The target is an ASCH domain-containing protein from Enterococcus: MEQQHPTIHTLKIETEFFKAVKERRKTFEIRKNDRNFQVGDILILEEYMNGMYLDDECEAEVIYITDYAQREGYVVLGIELH

The starting binder is a nanobody: QVQLQESGGGLVQAGDSLRLSCTTSGSTFSKLVMGWFRQAPGEEREFGASIFSSGYTNYADSVKGRFTISRDNAKNTVYLQMNSLKAEDTAVYYCAALRPRGGTYPNDYNYWGQGTQVTVSS

A model of the two together, with the target as the first chain:
């Protein structure tokens, strides 16, 4: 299937990490690459706690990807908050 | 459920401008990612533009610089301002919405309007 627009990934993020990302202190995500992440993709990070969505989210662009020194199947996504 | 209704299509001359509107109901508009897609006869539906809840926008290369997507959360409406129209812009234009909720595969716009015809004569 051929993509003609930015791929959008919706991901759960636990509250402590959500806060850090929104405060621009955490500029990366470590994720299993079961989504075939690409530079330019957009992440919608949905705040999640105790099995429940908290109805808050933020948007970030993937600007860098590496699997250096990661367990097999995992990547570090460098992200830039919108 | 989200319901989408496009309006503003019509017949115009090459070089003209046209503004499409899409109104939503049935969900919290301000949380939706909104998009415009188009489909010419015999072609696959293609991406035109999108606007995120933050106001961040994306455009297909074919329309960048000519089309502008915008949203008005008070009116639950997304707009597509189309300038410098060309014959190749002739298509049915579809409004689409994505309600973000975890675990979905990428580019899964969940809700679609019925479409509005734009015809650009030369």
């Amino acid at each position: 299937m051929e993509q003609q627009h930015p791929t959008i990934h919706t991901l759960k993020i636990e509250t402590e990490f959500f806060k850090a990302v929104k405060e621009r202190r955490k500029t990366f995500e470590i994720r299993k690459n079961d989504r075939n992440f690409q530079v330019g993709d957009i992440l919608i990070l949905e705040e999640y706690m105790n099995g429940m969505y908290l109805d808050d989210e933020c948007e970030a662009e993937v600007i860098y990807i590496t699997d250096y020194a990661q367990r097999e199947g995992y990547v570090v996504l460098g992200i830039e908050l919108h | 459920q989200v319901q989408l209704q496009e309006s503003g299509g019509g017949l115009v001359q090459a070089g003209d401008s046209l503004r499409l509107s899409c109104t939503t109901s049935g969900s919290t508009f301000s949380k939706l990612v909104m998009g415009w897609f188009r489909q010419a006869p015999g072609e696959e539906r293609e991406f035109g533009a999108s606007i995120f809840s933050s106001g961040y926008t994306n455009y297909a290369d074919s329309v960048k610089g000519r089309f502008t997507i915008s949203r008005d959360n008070a009116k639950n409406t997304v707009y597509l301002q189309m300038n410098s129209l060309k014959a190749e812009d002739t298509a049915v234009y579809y409004c689409a919405a994505l309600r973000p909720r975890g675990g979905t595969y990428p580019n899964d716009y969940n809700y679609w309007g019925q479409g509005t015809q734009v015809t650009v004569s030369s």

The site spans target strands bearing hydrophobic Ile8, Ile42 and Ile44, polar His9 and Thr10, and acidic Glu46, Glu57 and Glu59. Loops add residues including His5, Pro6, Arg35, Asp55 and His82. Numbering runs sequentially along each chain, without an antibody scheme. Every structure and outcome here is a computed prediction, not a measurement. Each variant edits the parent sequence, meaning the best nanobody so far, and is compared with it.

The first variant changes arginine 101 to valine and glycine 103 to glutamate in CDR3. Arg101 forms a salt bridge with target Asp55, rests against Tyr53 and hydrogen-bonds through its backbone to Glu46, while Gly103 pairs backbones with target Thr10. How would you describe the impact on binding?

Negative, most likely. No reliable bound arrangement emerges. Losing a salt bridge and adding negative charge near an acidic surface could both contribute.

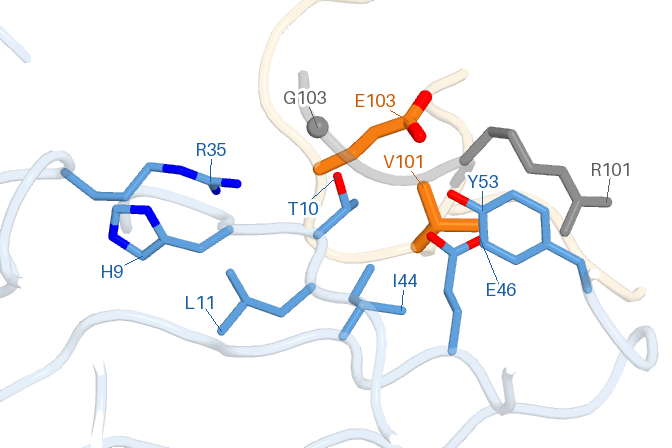
Arginine 101 to valine and glycine 103 to glutamate are overlaid on the parent pose, with old side chains gray, new ones orange and target residues, including Thr10, Glu46 and Tyr53, blue. The close-ups each come from a single predicted structure, whose polar contacts are dashed; some don't hold up in repeat predictions, and the text doesn't count them.

In CDR2, Phe52 lies against the target's Ile8, Ile42, Ile44 and Glu59, while Tyr109 in CDR3 grazes target His5 and Ile8. Would changing phenylalanine 52 to tryptophan and tyrosine 109 to histidine hurt binding?

Yes, it is predicted to hurt, and the binder's placement becomes uncertain. Tryptophan may be too bulky for this patch, though either edit could be responsible.

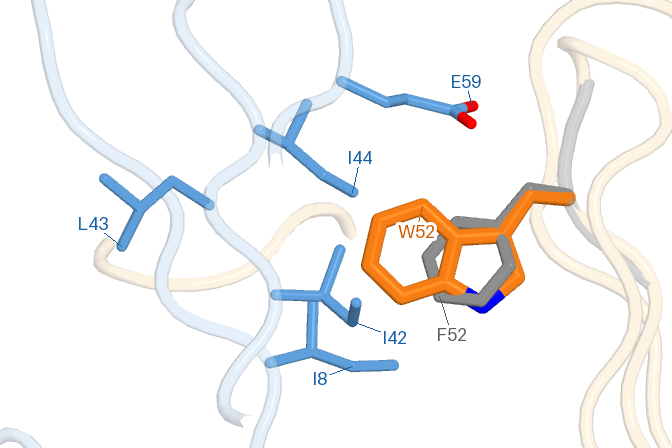
Phenylalanine 52 to tryptophan is overlaid on the parent pose beside target Ile8, Ile42 and Ile44.

Tyr56 in CDR2 leans on target His82, and Tyr105 in CDR3 skims target Ile8, Asp34 and Arg35. Is changing tyrosine 56 to histidine and tyrosine 105 to threonine a gain, a loss or neutral?

A predicted loss. With no dependable complex to inspect, poorer packing by the smaller side chains is only a guess.

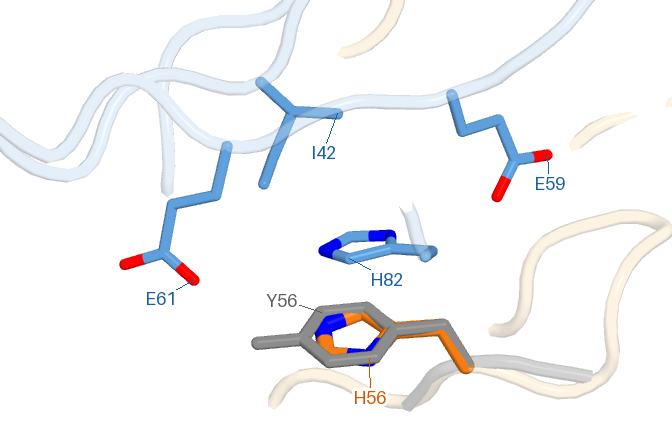
Tyrosine 56 to histidine is overlaid on the parent pose near target Ile42 and His82.

Does changing phenylalanine 52 to lysine, which removes the ring from the target's three isoleucines, leave binding intact?

No, it is expected to impair binding. The nanobody finds no convincing position, plausibly because burying a charge among hydrophobic side chains costs more than nearby target Glu59 can repay.

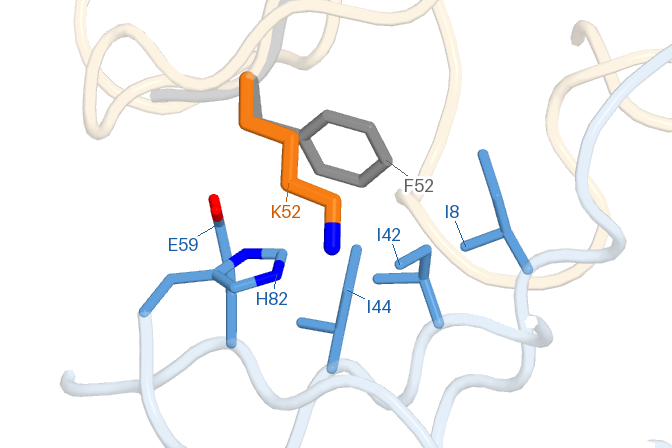
Phenylalanine 52 to lysine is overlaid on the parent pose among target Ile8, Ile42, Ile44 and Glu59.

Pro100 in CDR3 sits against target Ile44. What is the effect of changing proline 100 to serine?

Probably negative, and the new contacts cannot be assigned. Serine offers neither proline's nonpolar ring nor its backbone rigidity, and either may matter here.

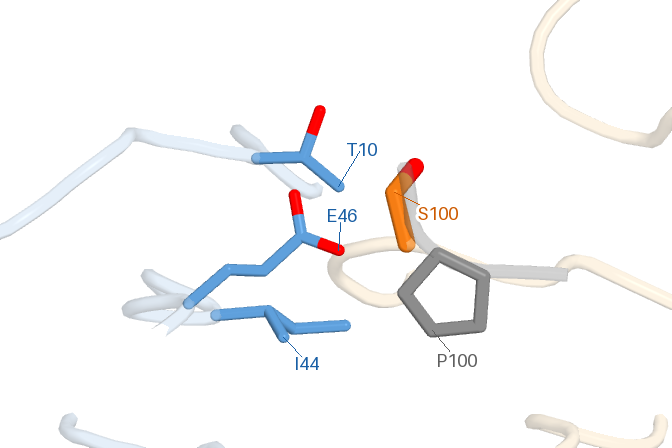
Proline 100 to serine is overlaid on the parent pose near target Ile44 and Glu46.

Asn107 in CDR3 touches target Thr7 and hydrogen-bonds to His5 and the Ile8 backbone, while the binder's Tyr56 meets target His82. Would changing tyrosine 56 to phenylalanine and asparagine 107 to aspartate weaken binding?

No, little effect is predicted, and the parent sequence stays. Phe56 still meets target His82, suggesting that the hydroxyl is dispensable. Asp107 touches target Ile8 and hydrogen-bonds to Thr10, apparently an even trade.

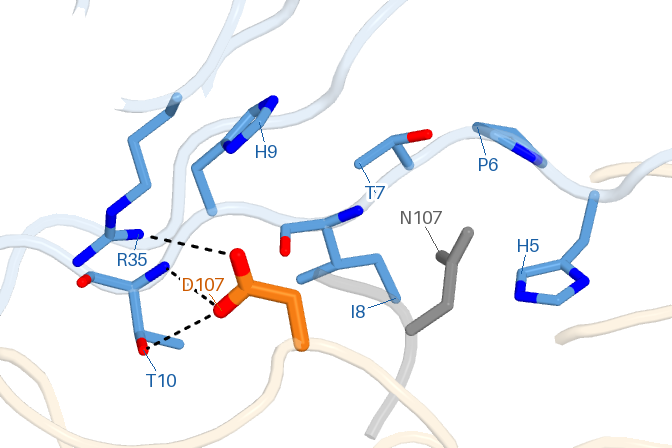
Asparagine 107 to aspartate is shown with target His5, Thr7, Ile8 and Thr10.

Lys31 in CDR1 forms a salt bridge with target Glu57 and bonds to the Asp55 backbone, whereas the binder's Tyr105 makes only glancing contact. How would you classify lysine 31 to asparagine together with tyrosine 105 to glutamate?

As a predicted loss, with no trustworthy bound structure. Both edits make the binder more negative, which may suit this acidic site poorly.

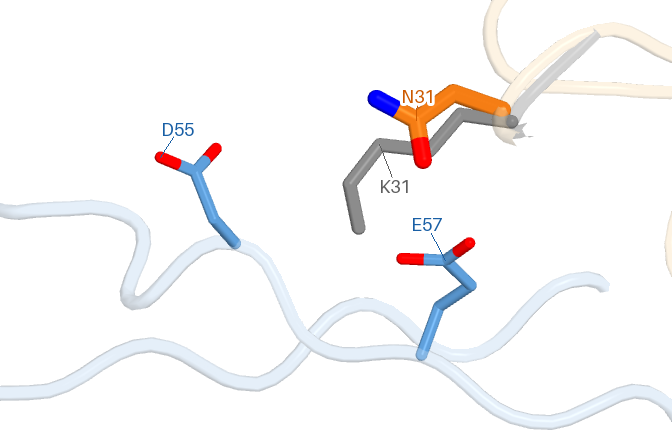
Lysine 31 to asparagine is overlaid on the parent pose beside target Asp55 and Glu57.

Pro106 in CDR3 rests on target Thr7 and His9. Does binding survive changing proline 106 to isoleucine?

Yes, and predicted binding improves greatly, so this becomes the parent sequence. Ile106 itself holds no consistent contact. Elsewhere, Phe52 reaches target Pro6, Tyr56 reaches target Ile42, and Tyr109 hydrogen-bonds to target His5. Lys31 loses its bridge to target Glu57, Phe52 leaves target Ile44, and Ser53 loses its backbone bond to target Glu59. Removing proline's constraint may let the loop, and with it the interface, resettle.

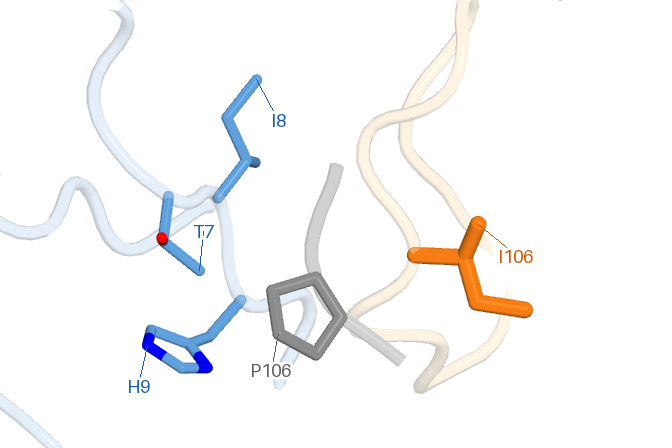
Proline 106 to isoleucine is shown with target Thr7, Ile8 and His9.

In CDR2, Ser50 brushes target His5, and Phe52 now covers target His5, Pro6, Ile8, Ile42 and Glu59. What follows from changing serine 50 to isoleucine and phenylalanine 52 to tyrosine?

A strongly negative effect, most likely. Ile50 makes no lasting contact, and Tyr52 misses target His5 and Pro6. Val33 gains target Ile8, but Tyr56 loses target Ile42 and Tyr109 its bond to target His5. Extra bulk at either edited position may disturb a close fit.

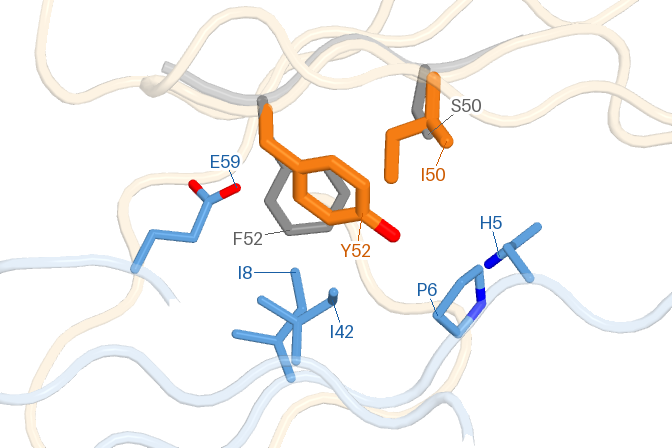
Serine 50 to isoleucine and phenylalanine 52 to tyrosine are shown with target His5, Pro6, Ile8 and Ile42.

Lys31 now pairs with target Asp55, while Arg99 in CDR3 has no regular target partner. Would changing lysine 31 to arginine and arginine 99 to serine hurt binding?

Yes, it is predicted to hurt badly. Arg31 bridges target Asp55 and Glu57, and the binder's Ser53 and Ser54 gain hydrogen bonds to target Glu59, yet Phe52 loses target Pro6 and Tyr56 loses target Ile42. That packing may outweigh the added polar contacts, or Arg99 may support its own loop.

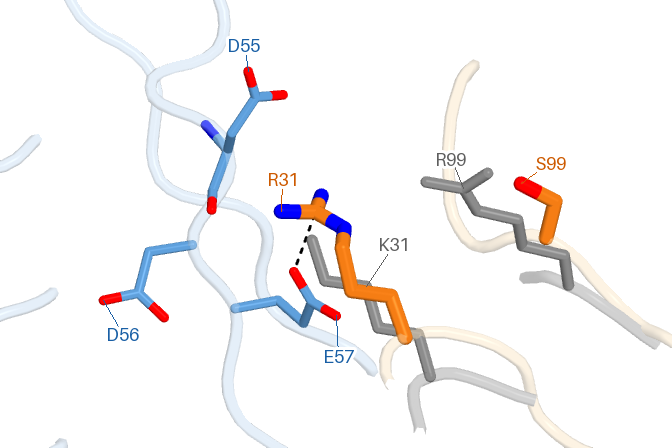
Lysine 31 to arginine and arginine 99 to serine are shown with target Asp55 and Glu57.

Ser53 in CDR2 only just reaches target Glu59, and Thr104 in CDR3 makes a backbone hydrogen bond to target Thr10. Is changing serine 53 to methionine and threonine 104 to serine a gain, a loss or neutral?

A predicted gain, and both edits are carried forward. Met53 settles on target Ile44, and Ser104 hydrogen-bonds to target Arg35. Lys31 regains target Glu57, and the Ser54 backbone bonds to target Glu59. Covering more hydrophobic surface plausibly helps, though this variant cannot separate the edits.

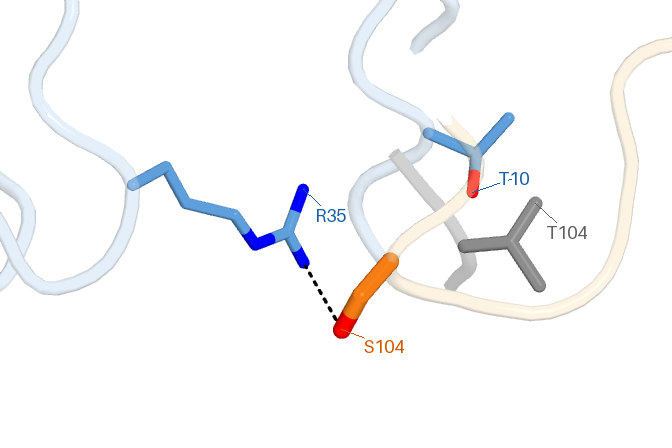
Threonine 104 to serine is shown with target Thr10 and Arg35.

Tyr105 now lightly touches target Ile8, His9 and Thr10. Does changing tyrosine 105 to phenylalanine leave binding intact?

Yes, predicted binding is essentially untouched, and the edit is not kept. Phe105 lies against target Ile8 and pairs with its backbone, so new contacts need not bring a gain.

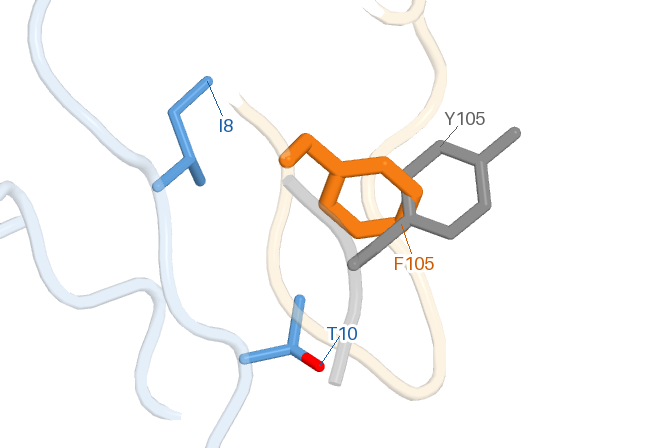
Tyrosine 105 to phenylalanine is shown near target Ile8 and Thr10, with the parent overlaid on the new pose.

Asn58 in CDR2 contacts target Pro6, and Tyr105 still skims the target's Ile8 to Thr10 stretch. How would you describe the impact of asparagine 58 to valine with tyrosine 105 to serine?

Positive, most likely, and both join the parent sequence. Val58 keeps the contact with target Pro6, Ser105 hydrogen-bonds to target His9, and Leu98 gains target Ile8. Valine may better match the nonpolar proline, and serine may fit more easily beside the strand.

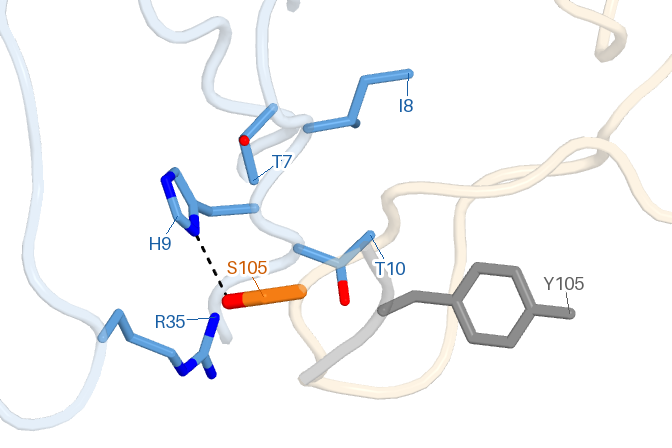
Tyrosine 105 to serine is shown with target Ile8, His9 and Thr10.

The Gly103 backbone now bonds to target Thr10 and Arg35. Would changing glycine 103 to leucine loosen the binder's hold?

No real effect is expected, and glycine stays. Leu103 keeps only the bond to target Thr10. Gains elsewhere, such as Arg101 against target Tyr53, seem to offset losses, such as Leu98 against target Ile8.

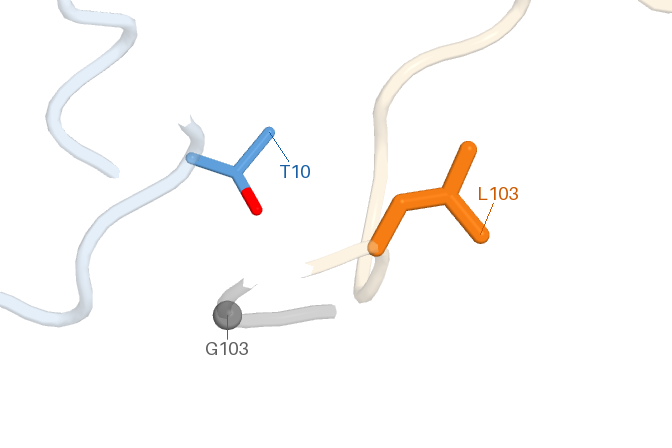
Glycine 103 to leucine is shown beside target Thr10, with the parent overlaid on the new pose.

Leu98 in CDR3 presses against target Ile8. Is changing leucine 98 to methionine a gain, a loss or neutral?

A predicted loss. Met98 still touches target Ile8, Pro100 joins it there, and Asp61 reaches target Gln4, so the contacts do not explain the result. Branched leucine may simply fit more snugly.

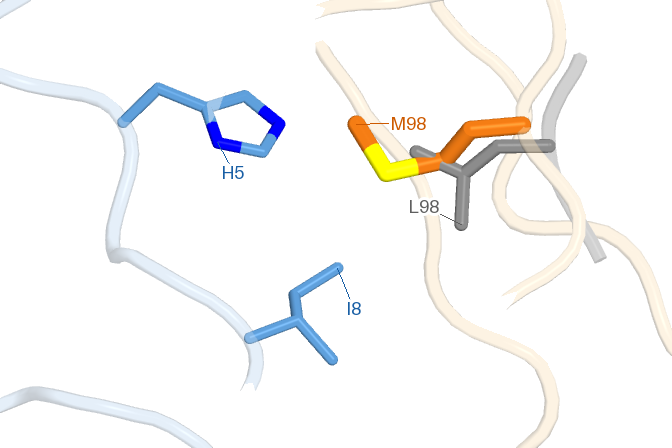
Leucine 98 to methionine is shown with target His5 and Ile8.

Met53 covers target Ile44. Does changing methionine 53 to asparagine preserve binding?

No, it severely impairs predicted binding. Asn53 merely grazes target Glu59, Lys31 loses its bridges to target Asp55 and Glu57, and Phe52 leaves target His5. This single edit suggests that hydrophobic packing at position 53 also steadies neighbouring contacts.

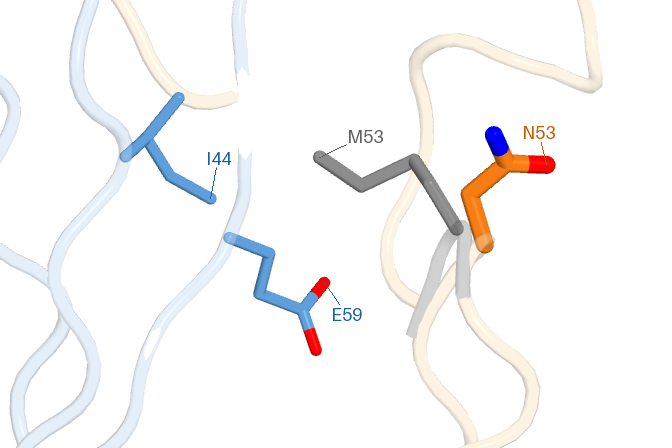
Methionine 53 to asparagine is shown with target Ile44 and Glu59.

The best design carries serine 53 to methionine, asparagine 58 to valine, threonine 104 to serine, tyrosine 105 to serine and proline 106 to isoleucine. It has a confidently modelled interface and is predicted to bind far better than the start: QVQLQESGGGLVQAGDSLRLSCTTSGSTFSKLVMGWFRQAPGEEREFGASIFMSGYTVYADSVKGRFTISRDNAKNTVYLQMNSLKAEDTAVYYCAALRPRGGSSINDYNYWGQGTQVTVSS

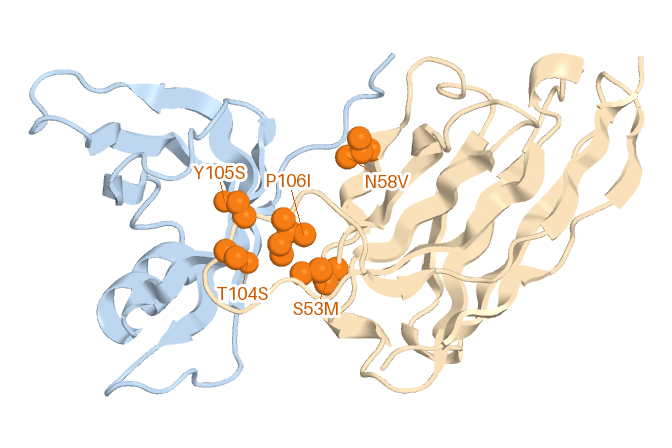
The final complex shows the target in pale blue and the binder in pale orange, with changed side chains as orange spheres.

The predictions favor a binder that covers the target's isoleucines and Pro6 with nonpolar surface: aromatic rings at binder positions 52 and 56, methionine at 53, valine at 58, leucine at 98 and proline at 100. Along the target's Ile8 to Thr10 strand, they favor small residues at 104 and 105 and isoleucine over proline at 106. In the final model, Ser104 and Ile106 pair backbones with that strand. Around this core, Lys31 meets target Asp55 and Glu57, Ser54 bonds to target Glu59, and Ser50 and Tyr109 bond to target His5.

The predictions disfavor lysine at 52, asparagine at 53, methionine at 98 and serine at 100. Paired edits also caution, less conclusively, against enlarging Phe52, making the binder more negative, or trading hydrophobic packing for extra polar contacts.